The target was an XkdW-like protein, possibly a single domain of it, from an unclassified Caudoviricetes phage. Its site was a stretch of strands and adjoining loops, mixing aromatic and charged side chains, and the binder was a nanobody of 114 residues.

Target sequence: MKDSIIKRYPGLRPEDVRLRDDDDGIYIEYWNHPKVQPSMEDVLKWYEEDMKTYVPPETLEQKAARLERENKELQERTQMLSKSIVELYEFIS

Starting nanobody: QVQLVESGGGLVQVGGSLRLSCVVSGSDIKNYNMGWYRQAPGKRREMVADIYGNDGTNYAGSVKGRFTISRDNAKKTSYLQMNNVKPEDTGVYYCRLRYEGSYWGQGTQVTVSS

Structure prediction before any mutation:
């Protein structure tokens, strides 16, 4: 259900939206995106549409977005390692 | 612990204005769903207004154009501005926060008199 929302909102990451299913039903409790959140009616409609065509080939856009995130994470890990190496050299010098 | 405290209720004349406040402690409110509800004697609690993550809003048809929901994330406070009040607006007004479940305040009484 959350994936159906992400598919329709460019730049929306999994951490930017939280759904909850409790005694009040299903609702969006957290939304961090410039566009106004969708109604649950629209979300349920999108979910039903997506389930009819379920074979989730990664689209070119999804692959590009995934690769960008992986690249950013690798860059961040490399920066942290480089900082640690610099700190080690400063310690032993 | 998350706590919500409403204030600003009281007696108001028909056509008058009143501003309700809901102060949240124990959590952040930014990007979380908040709302205002009301309950008249002998009736079910009904939605009045919702405010969403990027401050998108939704109103019950009976209050649209007269009431405005807003919030100040720095003060952890939601507001309900009630304008042009009518007798049917009388009731106990409750603030709600959706933060890993639903939290409610104790309510504040609004009484509209002629």
């Amino acid at each position: 259900m959350k994936d159906s929302i992400i598919k329709r909102y460019p730049g929306l990451r999994p951490e930017d939206v939280r759904l909850r299913d409790d005694d009040d039903g299903i609702y969006i409790e957290y939304w961090n995106h410039p566009k106004v959140q969708p109604s649950m009616e629209d979300v349920l409609k999108w979910y039903e549409e997506d389930m009819k065509t379920y074979v989730p080939p990664e689209t070119l856009e999804q692959k590009a977005a995934r690769l960008e995130r992986e690249n950013k994470e690798l860059q961040e890990r490399t920066q942290m390692l480089s900082k640690s190496i610099v700190e080690l050299y400063e310690f032993i010098s | 612990q998350v706590q919500l405290v409403e204030s600003g209720g009281g007696l108001v004349q028909v056509g008058g204005s009143l501003r309700l406040s809901c102060v949240v402690s124990g959590s952040d409110i930014k990007n979380y769903n908040m709302g205002w509800y009301r309950q008249a004697p002998g009736k079910r609690r009904e939605m009045v207004a919702d405010i969403y993550g990027n401050d998108g809003t939704n109103y019950a048809g009976s209050v649209k154009g007269r009431f405005t929901i807003s919030r100040d994330n720095a003060k952890k406070t939601s507001y309900l501005q009630m304008n042009n009040v009518k007798p049917e607006d009388t009731g106990v007004y409750y603030c709600r926060l959706r933060y890993e479940g639903s939290y409610w305040g104790q309510g504040t009484q609004v009484t509209v008199s002629s």

Every structure and binding effect described here was computed, and none was measured. Residues are numbered sequentially, without an antibody numbering scheme.

At the start, the nanobody's CDR1 formed backbone hydrogen bonds with target Glu29 and Trp31, CDR2 lay against Trp31 and the loop beyond it, and CDR3 reached Asp24, Tyr27 and Glu29. Each mutant was built on, and compared with, the best design so far, called the reference.

The mutant K30W/G53W enlarged binder Lys30, which grazed target Tyr30, and Gly53, which grazed target Trp31 and Gln37. Computed binding went down. No reliable bound arrangement emerged, and either bulky ring could have been responsible.

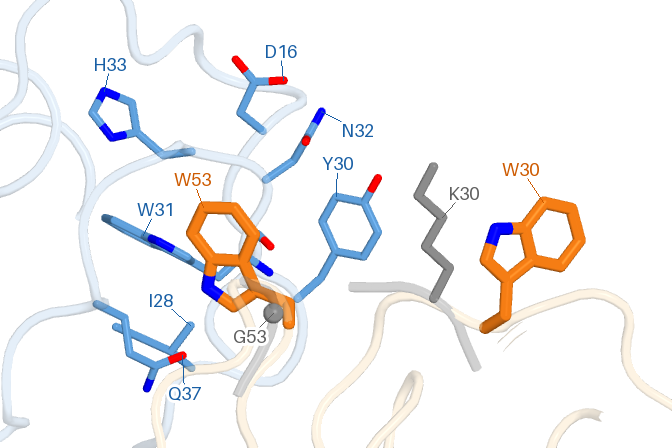
K30W/G53W overlaid on the reference pose near target Tyr30, Trp31 and Gln37, with old side chains gray, new ones orange and target residues blue. These views use one predicted model apiece and draw its polar contacts as dashes; a bond that most other predictions lack is treated as absent in the text.

K30F changed only the lysine at the edge of target Tyr30. This mutant was predicted to bind more weakly and could not be placed with confidence. The lysine's faint contact did not explain the loss.

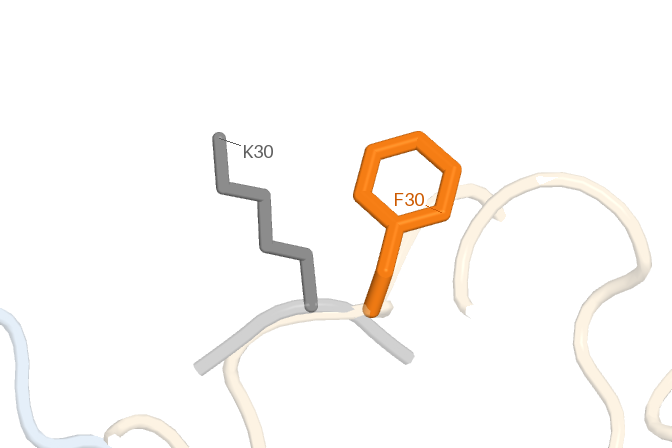
K30F overlaid on the reference pose, with no target residue near enough to be drawn.

N31G/N54E replaced two binder asparagines. Asn31 hydrogen-bonded to target Tyr30 and the Trp31 backbone, packing against both residues and Asn32; Asn54 rested on Trp31 and bonded to the backbone of Pro34 and Lys35. The pair was predicted to be harmful, and its placement was uncertain. Glycine has no side chain to pack, and glutamate cannot donate hydrogen bonds as an amide does, so either may have contributed.

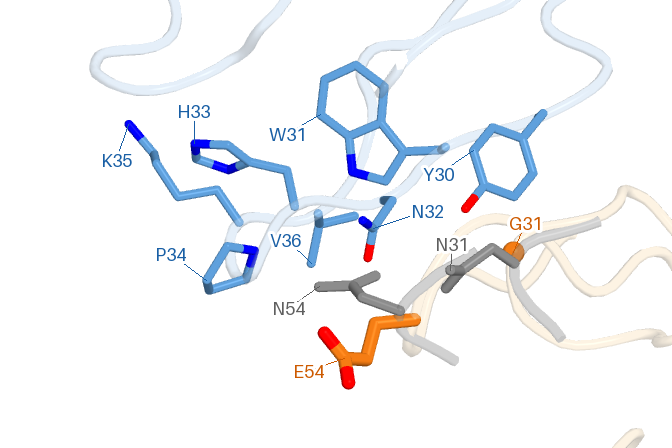
N31G/N54E beside target Tyr30, Trp31, Asn32, Pro34 and Lys35.

Y32L/Y52Q exchanged the binder tyrosines that lay against target Tyr30 and Gln37, respectively. Computed binding fell, leaving no dependable model of the complex. A flat aromatic surface may have mattered at one or both positions.

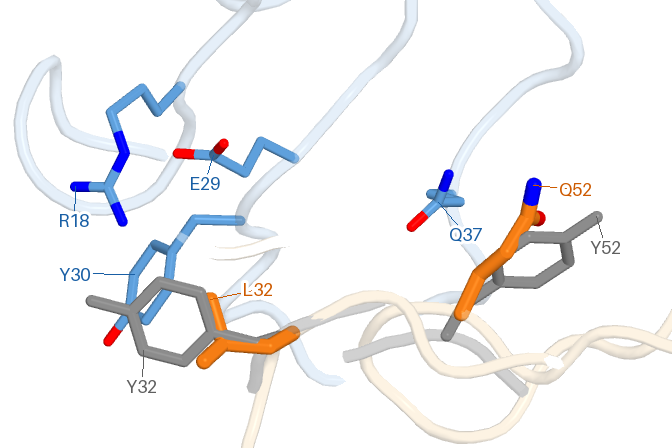
Y32L/Y52Q with target Arg18, Glu29, Tyr30 and Gln37.

In Y52A/G56E, the edits fell on binder Tyr52, against target Gln37, and Gly56, just brushing target Val36. Weaker binding was predicted, with no settled pose. Losing the ring or placing a charge beside valine could each account for this.

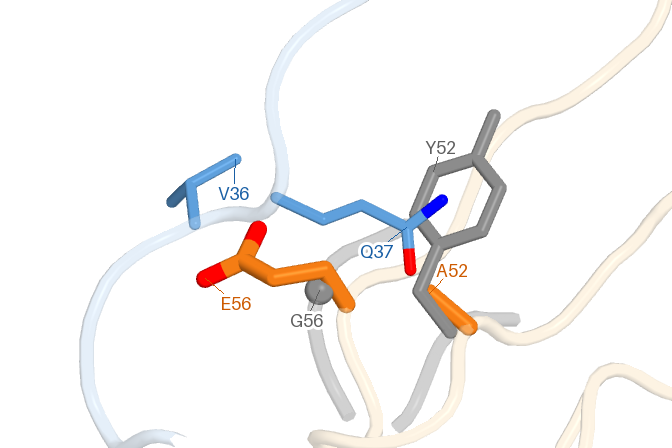
Y52A/G56E next to target Val36 and Gln37.

R98L/S102W altered both CDR3 partners of target Asp24. Arg98 formed a salt bridge with it while lying against Tyr27 and Glu29, and Ser102 gave it a hydrogen bond. Computed binding dropped, and the pose was unresolved. Hydrophobic side chains were probably poor company for this acidic patch.

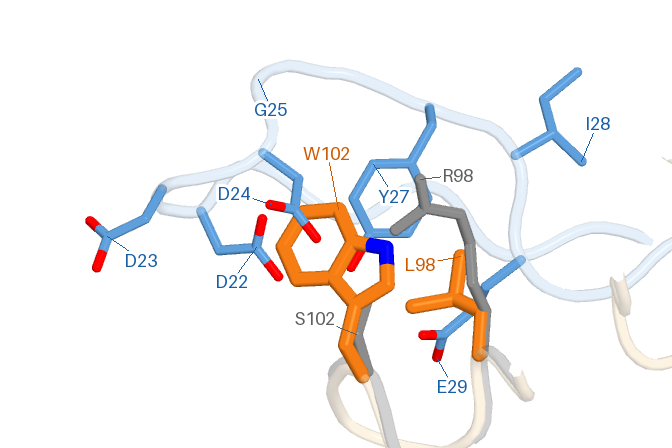
R98L/S102W overlaid on the reference pose near target Asp24, Tyr27 and Glu29.

Y32W enlarged the binder ring resting on target Tyr30. The edit was predicted to be harmless but brought no clear gain, so it was not kept. Trp32 reached target Arg18 and Glu29 as well as Tyr30, and binder Asn33 gained hydrogen bonds to Gln37 and the Ile28 backbone. Binder Ser102, however, lost its bond to Asp24, perhaps offsetting these additions.

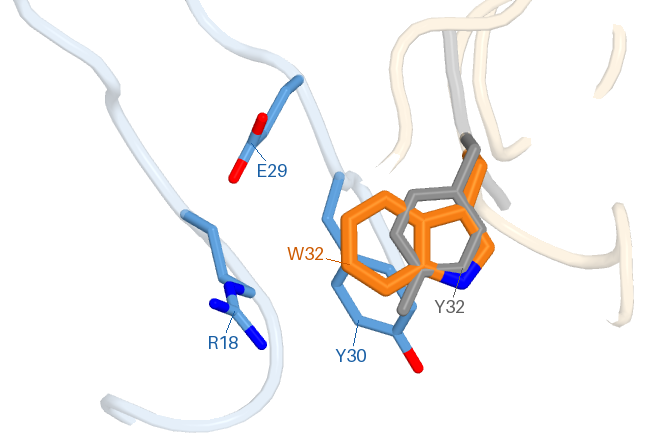
Y32W with target Arg18, Glu29 and Tyr30.

G53W/E100R changed binder Gly53, lightly touching target Trp31 and Gln37, and Glu100, whose backbone bonded to target Glu29. The mutant was predicted to bind more weakly and had no trustworthy pose. Tryptophan may have crowded the interface, or the new arginine may have been repelled by target Arg18 and Arg20.

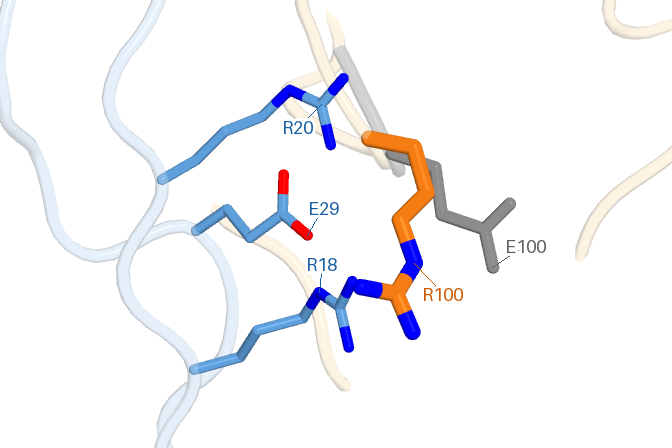
The E100R edit overlaid on the reference pose near target Arg18, Arg20 and Glu29.

E100Y/S102T replaced the same glutamate, with its backbone bond to target Glu29, and the serine bonded to target Asp24. Computed binding went up, and this mutant became the reference. Tyr100 kept the backbone bond and packed against target Arg18, whereas Thr102 only skimmed Asp22, Asp24 and Tyr27. Aromatic rings pair well with arginine's flat, charged tip, which suggested a reason, although neither edit was tested alone.

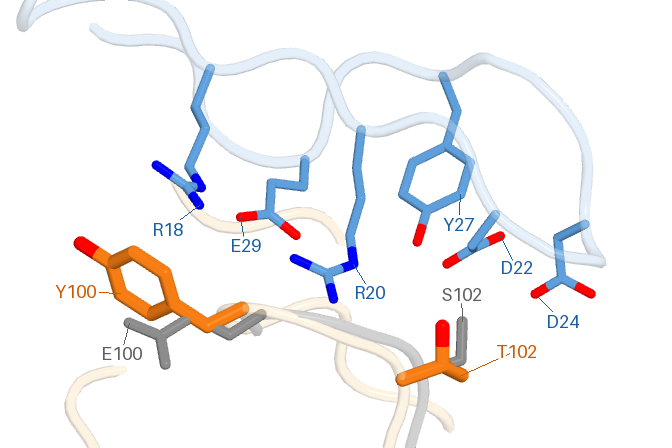
E100Y/S102T among target Arg18, Asp22, Asp24, Tyr27 and Glu29.

Y32W was then made in this new background, where binder Tyr32 still lay on target Tyr30. It was predicted to be helpful and was carried forward. Trp32 again spanned target Arg18, Glu29 and Tyr30. The same edit had been neutral before, so its value seemed to depend on CDR3, possibly because Trp32 and Tyr100 now both met Arg18.

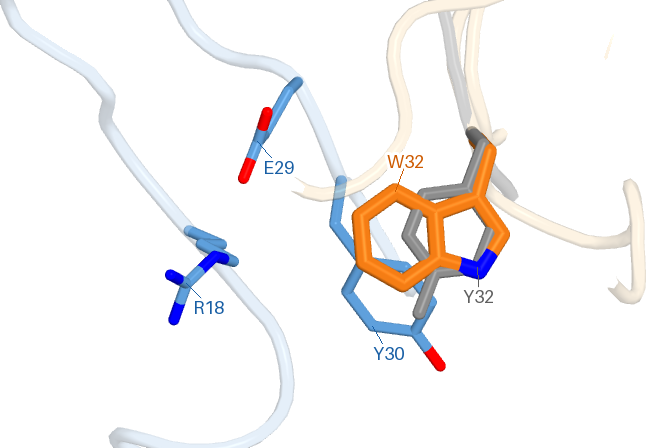
Y32W in the Tyr100 background, beside target Arg18, Glu29 and Tyr30.

N54H/G56N edited CDR2, where Asn54 by now only skirted target Trp31 and the loop from His33 to Val36, and Gly56 had no consistent contact. The mutant was predicted to bind more tightly and took over as the reference. His54 packed against target Asn32, His33 and Pro34, hydrogen-bonding to Asn32 and the His33 backbone, while Asn56 rested on Val36. Elsewhere, binder Arg98 gained a bond to Tyr27, and Asn33 lost one to the Ile28 backbone. Together, the two edits probably fitted the target loop more closely.

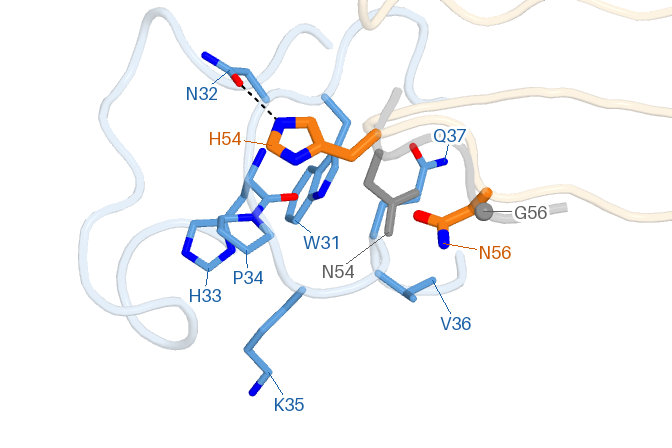
N54H/G56N along the target segment from Trp31 to Gln37.

Y99Q/Y100W replaced binder Tyr99, which scarcely met target Glu29, and Tyr100, which lay on Arg18 and bonded to Glu29 through its backbone. Computed binding fell sharply. Both new residues kept those contacts, and binder Asn31 even gained a bond to target Asn32, so the contacts offered no explanation.

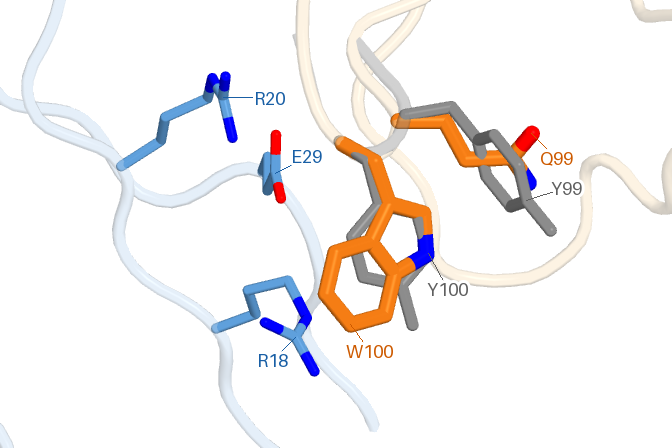
Y99Q/Y100W with target Arg18, Arg20 and Glu29.

N31H/N56I changed binder Asn31, nestled against target Tyr30, Trp31 and Asn32, and Asn56, on target Val36. Much weaker binding was predicted. His31 merely grazed Glu29, Ile56 found no lasting partner, and binder His54 lost its packing on Asn32 and its bond to the His33 backbone. The nanobody appeared to have shifted, though the cause could not be assigned to one edit.

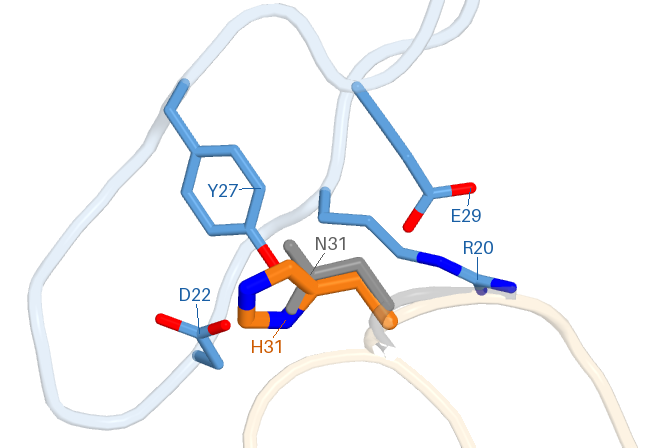
N31H near target Arg20, Asp22, Tyr27 and Glu29, with the old binder overlaid on the new pose.

G53V added a small branched side chain where the binder's glycine grazed target Trp31 and Gln37. It was predicted to be very harmful. Val53 packed on Trp31, and binder Asn33 and His54 found new hydrogen bonds, but Asn31 lost its bond to Tyr30, Asn33 its packing on Glu29, and His54 its bond to target Asn32. The added bulk probably displaced its neighbors.

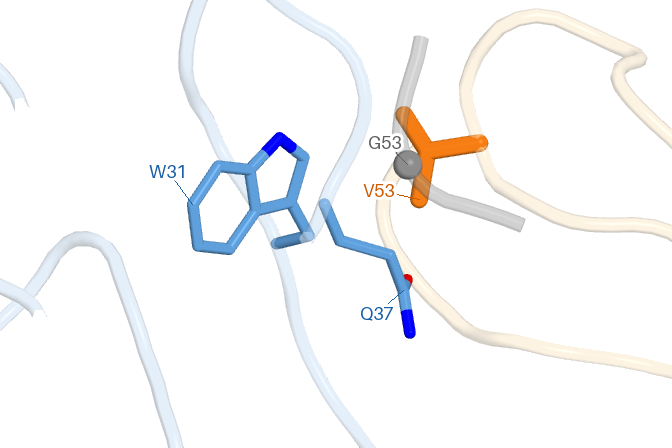
G53V beside target Trp31 and Gln37.

G53F put an aromatic ring in the same spot by target Trp31 and Gln37. Computed binding dropped steeply, and no convincing complex formed. Taken with the valine and tryptophan mutants, this suggested that the position lacked room for a side chain or needed glycine's backbone flexibility.

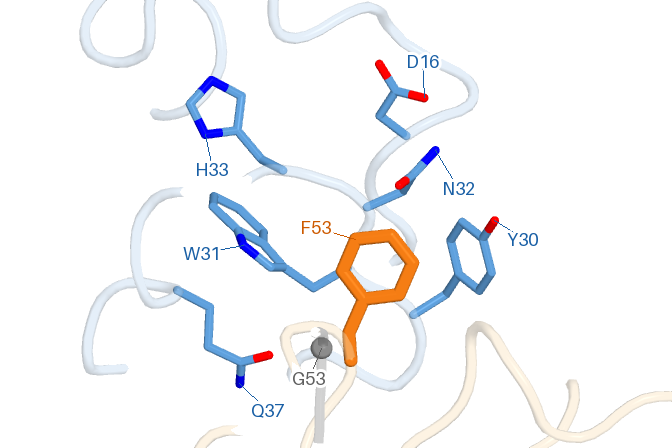
G53F overlaid on the reference pose near target Tyr30, Trp31 and Gln37.

N33M replaced the binder asparagine that packed against target Glu29 and shared a backbone hydrogen bond with it. The mutant was predicted to bind far more weakly. The backbone bond survived, but the packing went, as did that of binder His54 on target Asn32. A short polar side chain apparently suited this position better than a long nonpolar one.

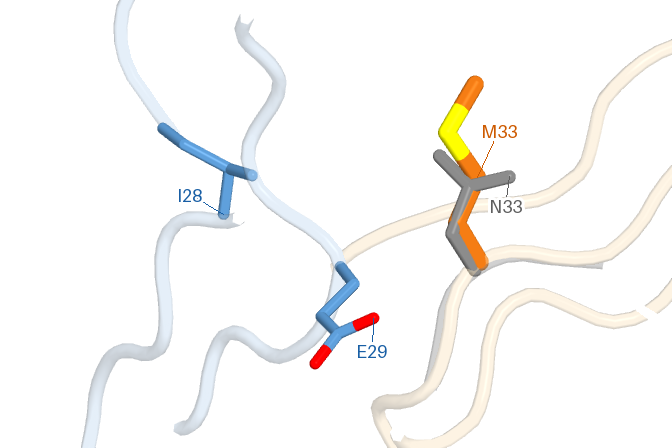
N33M with target Ile28 and Glu29.

R98V removed the binder arginine that formed a salt bridge with target Asp24, hydrogen-bonded to Tyr27 and lay against Tyr27 and Glu29. Computed binding went down greatly, with no credible pose. Valine, like leucine earlier, lacked arginine's charge and reach, and this single edit pointed to Arg98 as an anchor.

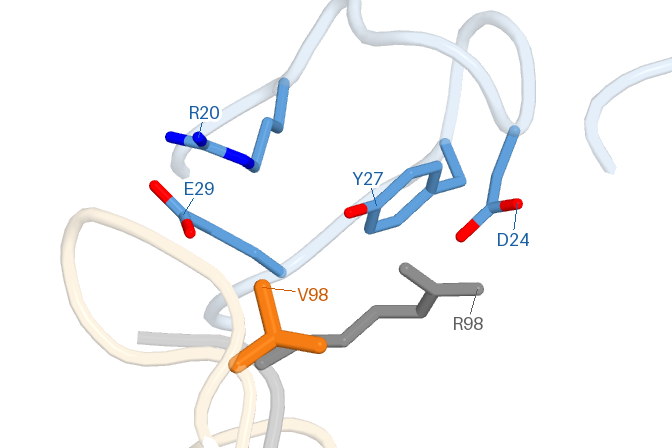
R98V near target Arg20, Asp24, Tyr27 and Glu29.

Y100W/T102V changed binder Tyr100, which met target Arg18 and Glu29, and Thr102, at the fringe of Asp24 and Tyr27. A large loss of binding was predicted, and the placement was uncertain. Both mutants containing Trp100 fared badly, hinting that the larger ring fitted poorly, but each carried a second edit.

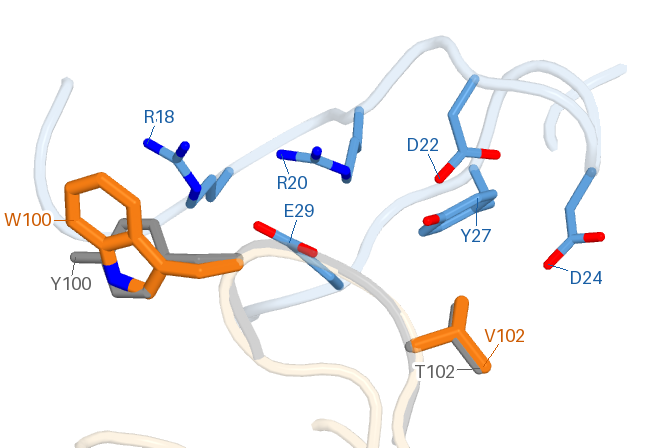
Y100W/T102V overlaid on the reference pose near target Arg18, Asp24, Tyr27 and Glu29.

The best design overall was therefore Y32W/N54H/G56N/E100Y/S102T. It was predicted to bind far more tightly than the starting nanobody, with moderate confidence in its modelled interface.

Final sequence: QVQLVESGGGLVQVGGSLRLSCVVSGSDIKNWNMGWYRQAPGKRREMVADIYGHDNTNYAGSVKGRFTISRDNAKKTSYLQMNNVKPEDTGVYYCRLRYYGTYWGQGTQVTVSS

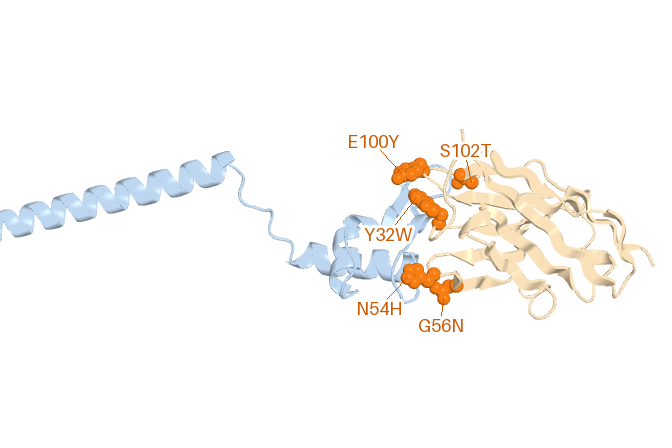
The final complex, with the target pale blue, the binder pale orange and side chains that differ from the start as orange spheres.

The predictions favored a binder that kept backbone hydrogen bonds to target Glu29 and Trp31, made by Asn33 and Asn31, with Tyr100 and Gly101 also bonding to Glu29. They favored arginine at binder position 98 for target Asp24 and Tyr27, and the aromatic pair Trp32 and Tyr100 against target Arg18. In CDR2, polar His54 and Asn56 together suited the target loop from Asn32 to Val36, while Tyr52 covered Gln37 and position 53 was best left as glycine.

The edits to avoid, by the same predictions, were added bulk at binder position 53, an aromatic ring at 30, methionine at 33 and a hydrophobic replacement for Arg98. Evidence from paired edits argued, less firmly, for keeping Asn31 and Tyr52, retaining a small hydroxyl side chain at 102, and avoiding tryptophan at 100.